Biochemist: What surface does this 84-residue minibinder cover on its target, a bacterial glutathione S-transferase?

The target is: MLYLAEKFGKFVPTEPAQRAQVLNWLFWLQGSAPYLGGGFGHFYAYAPEKFEYPINRFTMEAKRQLDVLDKELGRNQYLGGDEYTIADMATWTWYGGLVLGRLYDAAEFLQVDEYKNLQRWAKAIDAREAVQRGRIVNRSWGEDYEQVVERHSAADIDSVLALKP

The starting binder is: MRRRSRRRLRRIFLRAFLLSLPILMVEISPGDAELLKEVARELKRALRAMLDDDDDDDDDDDDDAEEIRLAMEGIEEYVDEYSR

Predicted structure:
């Protein structure tokens, strides 16, 4: 993401302190998303058996991550500042999907409605035409990671590609 | 289970990453077919470089390479449809 944003001069600040904030949130994402997907998502949504202890443990971590984001978005319009950047785009694919109820079907379980700033931020990004169009490019990903596992039967991508030479 | 779980986790992270890149591509190039083509070319170049770097010692990288190839095909289809 950073390479393209810098090459085309868009969605990354050039001011060093602002750029550092964008990079800080990208690094936060890389350290946090594994515990959301590999921890909470695995035990809550994908594990063949539901075990209360791992689910509760990773629920605590997921809610801690949501609180960190919600507090930042209470101080700024976007992650790290007033401008929409690659930090928002990358983070939104995980935490935007989560709070919009599109990831793991966990919105009620995690009570994501309580994160008002995250809800505002996630809905604002979802409403962007470029975001809606960008999600179509990877239609095999759908709104559920399980659909991605069974892509060939669900998406029928080869048939769609053959129709659009 | 451990190998299957590790592959699934890797694929989930790769898929989330691959979702964010087309979003950026479209955000850079709203209504500009020539800019869309240029951004898409650079994005595909970066993804091809990931295929070359996907050569680790496990020999079980075919799933990751498949995800990257499908992402490149999706990008090309989008450009063909929306840059005419």
């Amino acid at each position: 993401m950073l390479y393209l944003a810098e090459k085309f001069g868009k969605f990354v600040p050039t001011e060093p302190a602002q750029r550092a904030q964008v990079l800080n949130w990208l690094f936060w994402l890389q350290g946090s998303a594994p515990y959301l997907g590999g921890g909470f998502g695995h035990f809550y949504a994908y594990a063949p058996e539901k075990f209360e202890y791992p689910i509760n443990r990773f629920t605590m971590e997921a809610k801690r991550q949501l609180d960190v984001l919600d507090k930042e978005l209470g101080r700024n319009q976007y992650l790290g500042g007033d401008e929409y950047t690659i930090a928002d785009m990358a983070t939104w694919t995980w935490y935007g999907g989560l709070v919009l109820g599109r990831l793991y079907d966990a919105a009620e379980f995690l009570q994501v409605d309580e994160y008002k700033n995250l809800q505002r931020w996630a809905k604002a990004i979802d409403a962007r035409e470029a975001v809606q169009r960008g999600r179509i490019v990877n239609r095999s990903w759908g709104e559920d990671y399980e659909q991605v596992v069974e892509r060939h039967s669900a998406a029928d991508i080869d048939s769609v590609l053959a129709l659009k030479p | 289970m451990r190998r299957r779980s590790r592959r699934r986790l890797r694929r989930i992270f790769l898929r989330a990453f691959l979702l964010s890149l087309p979003i950026l591509m479209v955000e850079i190039s709203p209504g500009d077919a020539e800019l869309l083509k240029e951004v898409a070319r650079e994005l595909k170049r970066a993804l091809r470089a990931m295929l070359d770097d996907d050569d680790d010692d496990d020999d079980d990288d075919d799933d990751d390479a498949e995800e990257i190839r499908l992402a490149m095909e999706g990008i090309e289809e989008y450009v063909d449809e929306y840059s005419r």

Structural biologist: A mostly helical one. Binder helix 1 crosses a hydrophobic patch around target Met89, Trp92 and Trp94. Helix 2 covers target Tyr3, Leu4 and Phe8, and helix 3 lies by target Arg133, Val137 and Arg139. All the structures and outcomes we discuss are computed, not measured.

Biochemist: How does a variant with E38A and E42N fare?

Structural biologist: It scores below the start. Both helix 2 glutamates lie against target Phe8, and binder Glu42 also touches target Lys7 and hydrogen-bonds to Tyr3. Shorter side chains may fall out of reach, but the variant cannot be placed reliably.

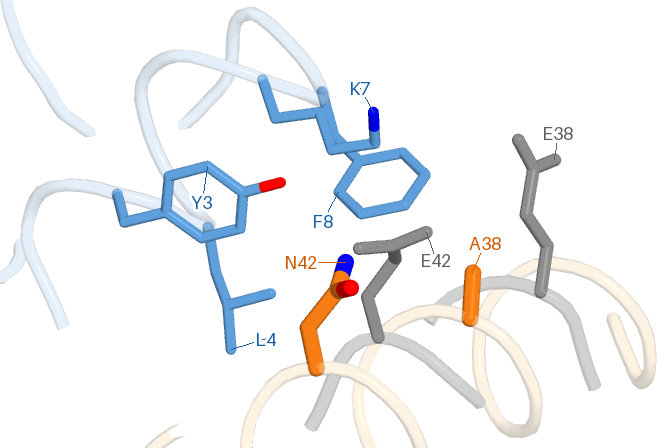
E42N and E38A overlaid on the earlier pose, with old side chains gray, new ones orange, and target Tyr3, Lys7 and Phe8 blue. Throughout, dashed lines are the polar contacts of just the one model drawn; the text goes by what most predictions agree on, which may be fewer bonds.

Biochemist: What about F13V with L43F?

Structural biologist: That scores level with the start. In helix 1, valine gives up phenylalanine's contacts with target Pro34, Gly37 and Trp94, while position 43 keeps target Leu4. The contacts don't explain why the losses cost nothing overall. Neither swap is kept.

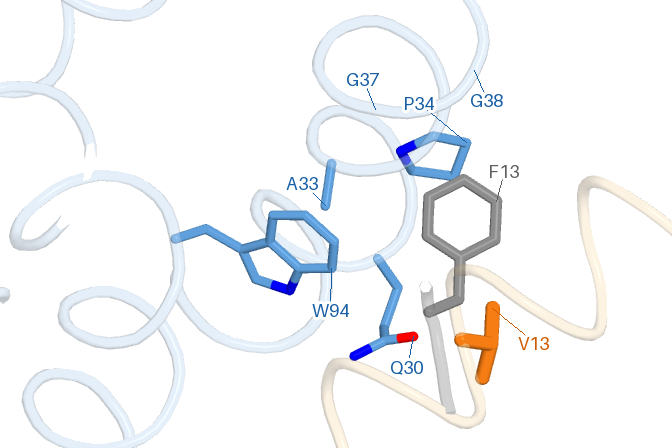
F13V near target Gln30, Pro34, Gly37 and Trp94.

Biochemist: And V26Y, V39L, D80W and E81Y together?

Structural biologist: The calculation disfavors them. Binder Val26 sits against target Ala130 and Arg133, and binder Val39 against target Phe8; the two helix 3 acids lack stable partners. Crowding is possible, but there is no dependable pose to show it.

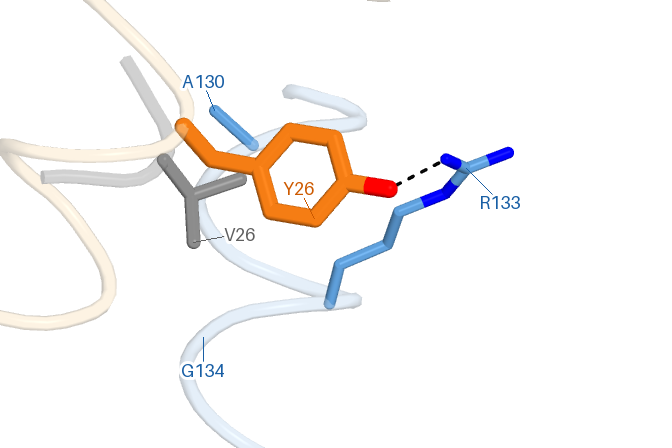
V26Y beside target Ala130, Arg133 and Gly134.

Biochemist: What do F13H and A16M do in helix 1?

Structural biologist: This variant scores above the start and becomes the best design so far. Histidine preserves the ring contacts with target Pro34, Gly37 and Trp94. Methionine keeps alanine's contact with target Trp94 and adds Thr93 and Tyr145. Its long, flexible side chain plausibly fills spare room, though either swap could contribute.

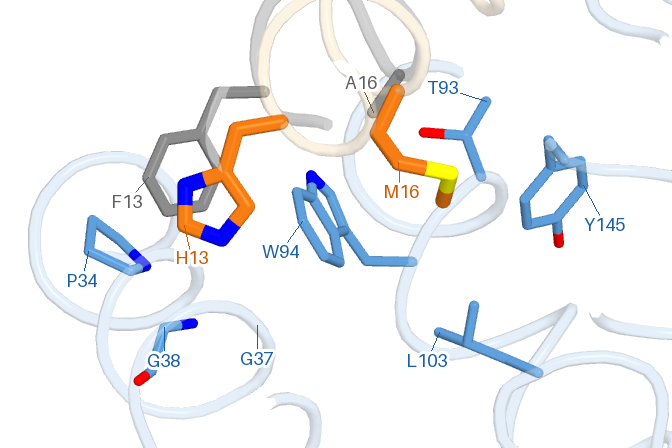
F13H and A16M among target Pro34, Thr93, Trp94 and Tyr145.

Biochemist: Suppose L9I and S20A are added.

Structural biologist: The score hardly moves, and neither is retained. Binder position 9 keeps target Gly38 but loses His42. Alanine touches target Met1 as serine does, suggesting that the hydroxyl matters little.

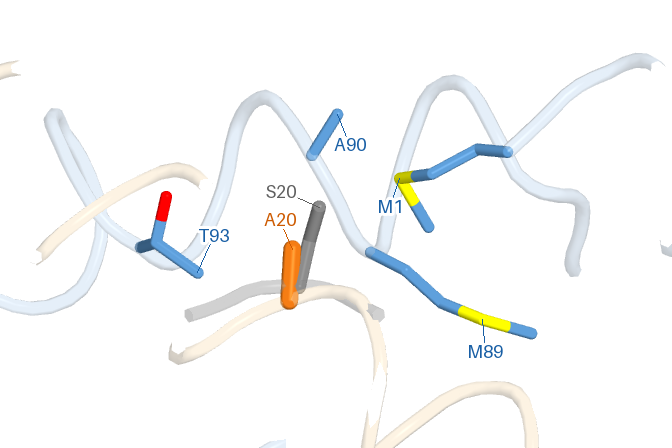
S20A near target Met1, Met89 and Thr93.

Biochemist: How about I23F with E27Q?

Structural biologist: It is far inferior by the score. Binder Ile23 nestles among target Met89, Trp92, Val131 and Gly134. One turn along, binder Glu27 forms a salt bridge with target Arg128 and a hydrogen bond with Tyr84. A ring may overfill the pocket, and glutamine removes the charge, but the variant's placement is uncertain.

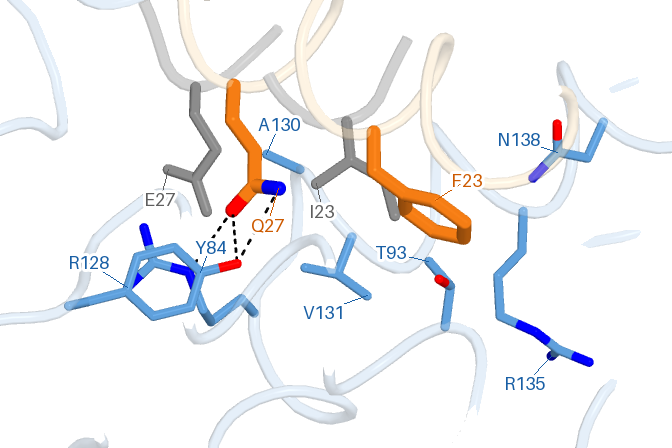
I23F and E27Q with target Tyr84, Arg128 and Val131.

Biochemist: And I12E with L70Q?

Structural biologist: The calculation favors this pair, and both carry forward. Binder Ile12 has no lasting contact at this stage, whereas glutamate lies against target Trp94 and hydrogen-bonds to Tyr104. In helix 3, position 70 trades packing on target Trp141 for a brush with Ser140. Pairing a carboxylate with the tyrosine hydroxyl may help, though that swap isn't isolated.

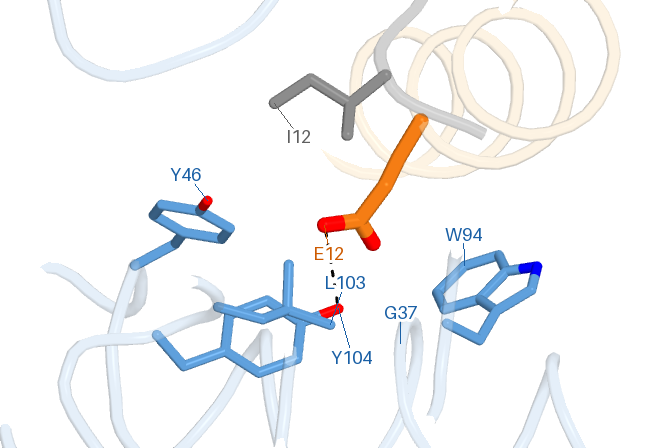
I12E beside target Trp94 and Tyr104.

Biochemist: What happens with R15S and E81S?

Structural biologist: They roughly tie with the best design so far, which stays. Binder Arg15 touches target Trp141, and binder Glu81 target Ala154. Neither serine holds a contact, so these interactions seem dispensable.

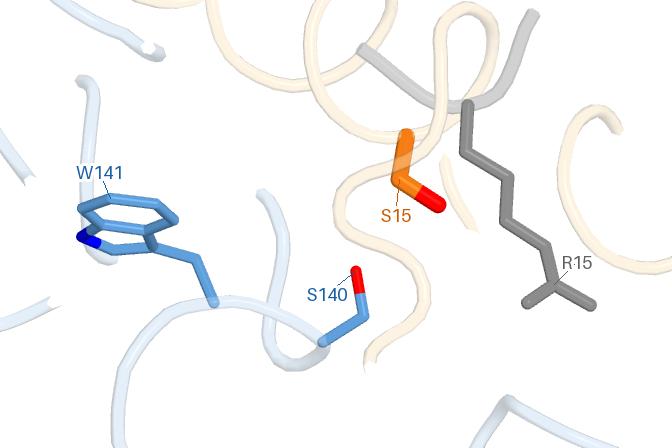
R15S near target Ser140 and Trp141.

Biochemist: What of L24V and E67W?

Structural biologist: The variant scores below the best design so far. Binder Leu24 fits among target Met1, Leu4, Phe11, Ile86 and Met89; the shorter valine misses Phe11 and Ile86. Tryptophan also forfeits binder Glu67's hydrogen bond to target Ser140. Either loss could matter.

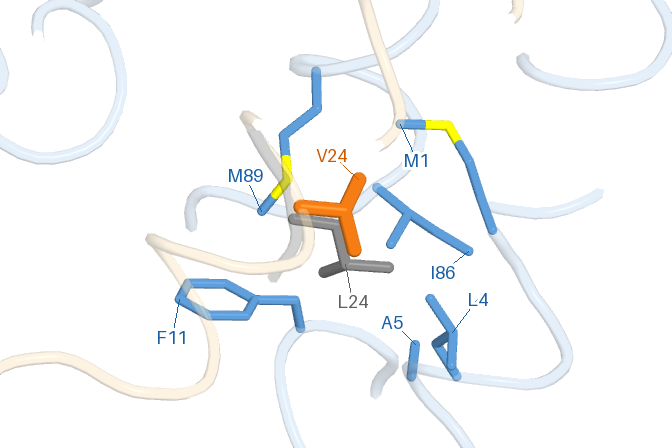
L24V among target Leu4, Phe11, Ile86 and Met89.

Biochemist: And A71G with I75L, in helix 3?

Structural biologist: That pair is inferior by the score. Binder position 71 grazes target Asn138 before and Trp141 after, while position 75 skims target Val137 either way. These contacts explain little; glycine's flexibility may destabilize the helix.

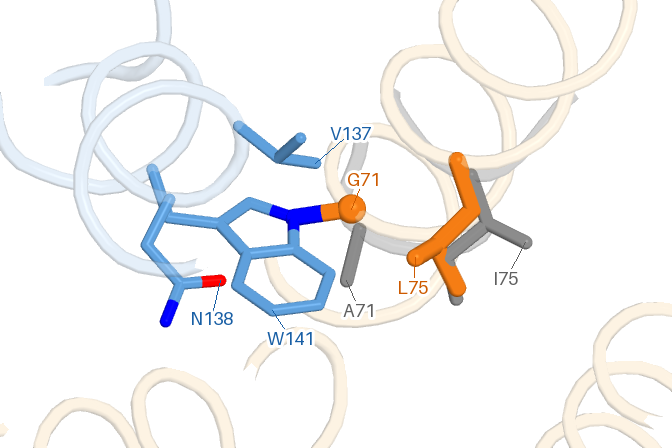
A71G and I75L near target Val137, Asn138 and Trp141.

Biochemist: How do F17E and A46I fare?

Structural biologist: They score above the best design so far and are adopted. Binder position 17 has no stable partner before or after. In helix 2, isoleucine reaches target Tyr3 and Leu4, which alanine doesn't. The extra hydrophobic packing is a plausible reason, although F17E may contribute.

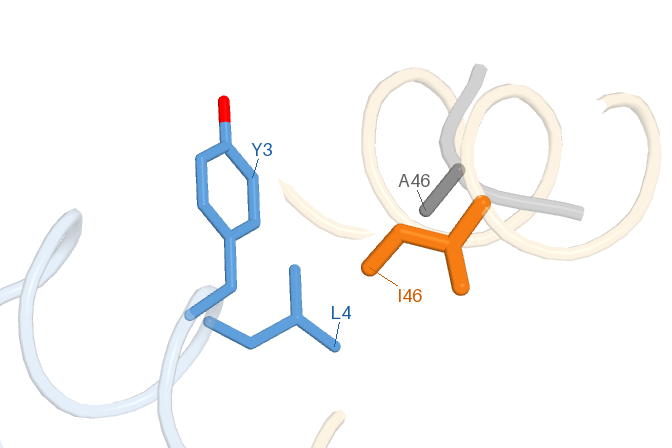
A46I beside target Tyr3 and Leu4.

Biochemist: Take L18K, I23E, L24Y and E42D.

Structural biologist: These are strongly disfavored by the calculation, with no trustworthy pose. Beforehand, binder Leu18 makes a backbone hydrogen bond with target Asn138. The other swaps would put a charge in the pocket by target Trp92, wedge a ring in by Phe11, and shorten the reach to Tyr3. Any could hurt.

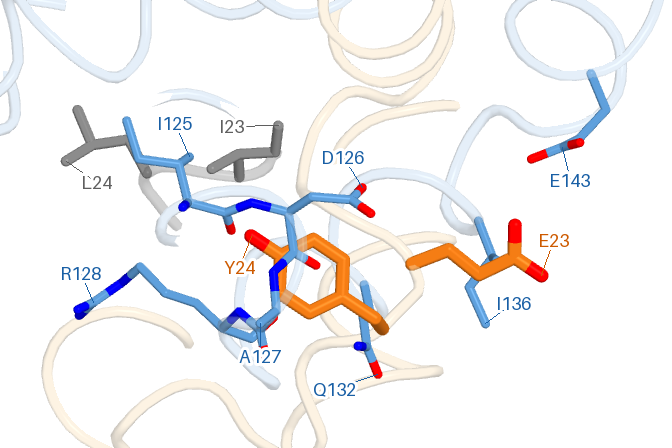
L24Y and I23E overlaid on the earlier pose, with target Arg128, Gln132 and Ile136.

Biochemist: What about E12P and E67D?

Structural biologist: They score far below the best design so far, leaving the binding geometry unresolved. Proline cannot reproduce binder Glu12's hydrogen bond to target Tyr104 and may distort helix 1. Binder Glu67 now only brushes target Trp141, so proline is the likelier cause, though unproven.

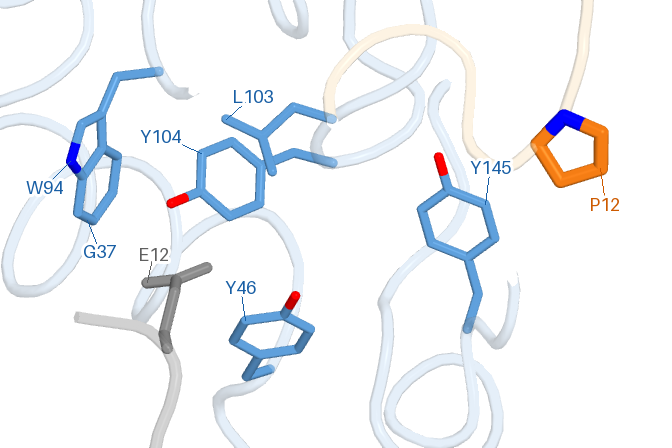
E12P overlaid on the earlier pose, near target Trp94 and Tyr104.

Biochemist: And L24F with E42G?

Structural biologist: By the score it is much inferior, and no reliable pose emerges. Phenylalanine may be too bulky between target Phe11 and Met89, while glycine has no side chain for target Tyr3 and could loosen helix 2.

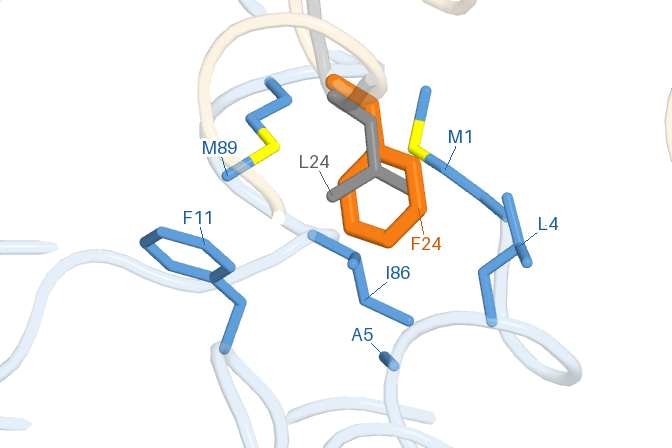
L24F among target Met1, Phe11, Ile86 and Met89.

Biochemist: How does I23N with L24I compare?

Structural biologist: The calculation heavily disfavors it. Polar asparagine loses target Met89 and Trp92 and merely grazes Val131 and its neighbors. Isoleucine at binder position 24 gains target Ala5 but loses Phe11 and Ile86. Valine loses those too, suggesting that branching beside the backbone suits this pocket poorly.

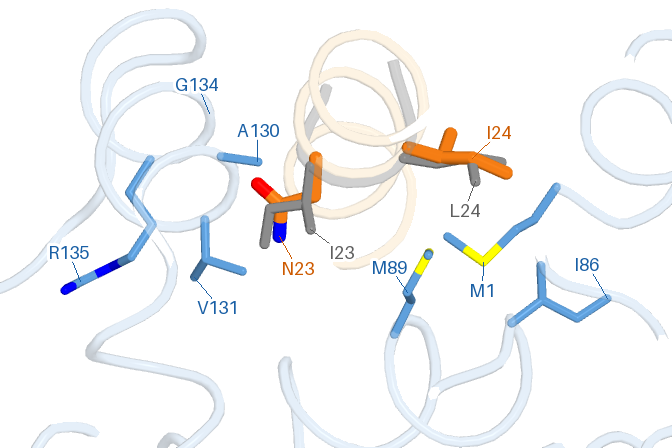
L24I and I23N with target Ile86, Met89 and Val131.

Biochemist: What comes of R15D and E42Q?

Structural biologist: This variant scores far below the best design so far and has no clear pose. Aspartate reverses the charge beside target Trp141, and glutamine removes one beside target Lys7. Every variant replacing binder Glu42 fares poorly, which hints that it matters, but each carries other swaps.

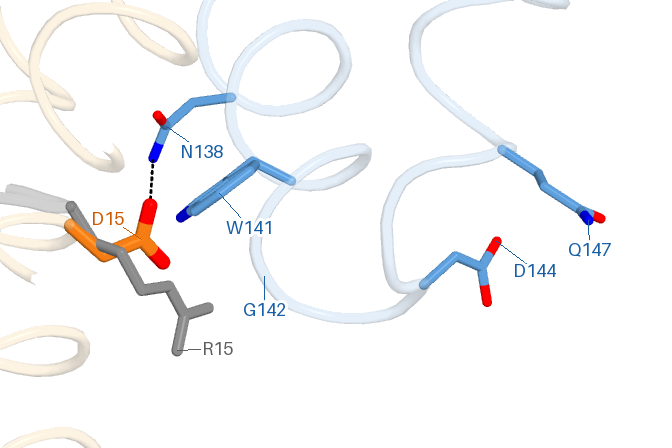
R15D near target Asn138, Trp141 and Asp144.

Biochemist: And P22A, P30L, K37R and D56N?

Structural biologist: The set is superior by the score and is kept. Binder Ala22 retains proline's contact with target Val137, adds Gly134 and may make helix 1 more regular. In the following loop, leucine reaches target Glu129 and Arg133, where proline has no steady partner. Binder positions 37 and 56 make no stable target contact either way. No swap can take sole credit.

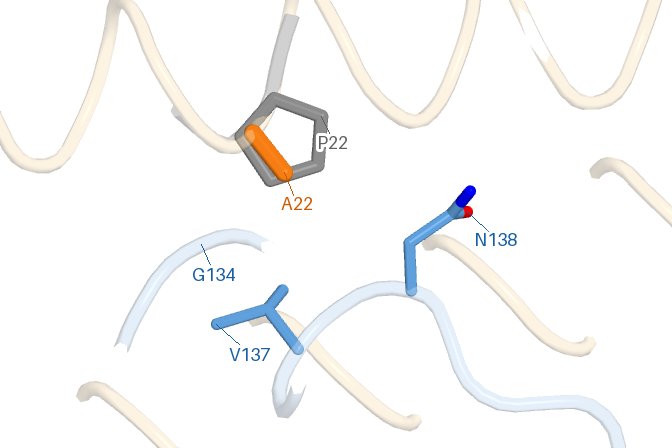
P22A beside target Gly134, Val137 and Asn138.

Biochemist: Which design is best overall?

Structural biologist: That one, which scores far above the start. It carries I12E, F13H, A16M, F17E, P22A, P30L, K37R, A46I, D56N and L70Q.

Its sequence is: MRRRSRRRLRREHLRMELLSLAILMVEISLGDAELLREVARELKRILRAMLDDDDNDDDDDDDDAEEIRQAMEGIEEYVDEYSR

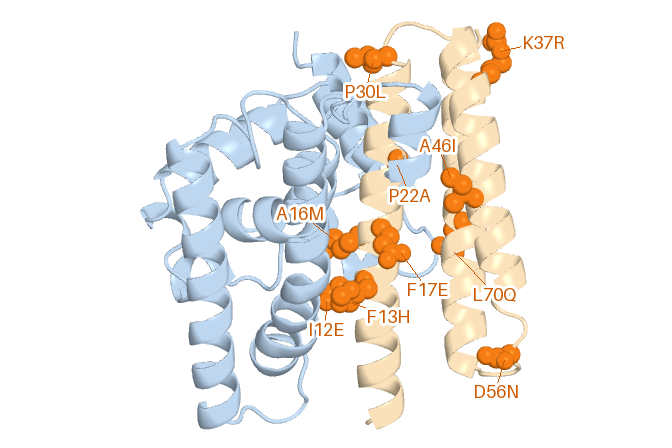
The final complex, with the target pale blue, the binder pale orange and side chains that differ from the start as orange spheres.

Biochemist: So what does this target want from a binder?

Structural biologist: The predictions favor an aliphatic center, binder Ile23 and Leu24, around target Met89. They favor binder glutamates at 12, 27 and 42, which hydrogen-bond to target Tyr104, Tyr84 and Tyr3 respectively, with the one at 27 also pairing with target Arg128. Favored designs add hydrophobic reach through binder Met16 by target Trp94, binder Ile46 by target Leu4 and binder Leu30 by target Arg133, alongside histidine at 13 and a small alanine at 22.

They disfavor variants with polar or aromatic residues at binder position 23, rings or early branching at 24, replacements for Glu42, or helix breakers at 12 and 71. Because the swaps come in groups, each of these preferences remains an inference about predicted binding.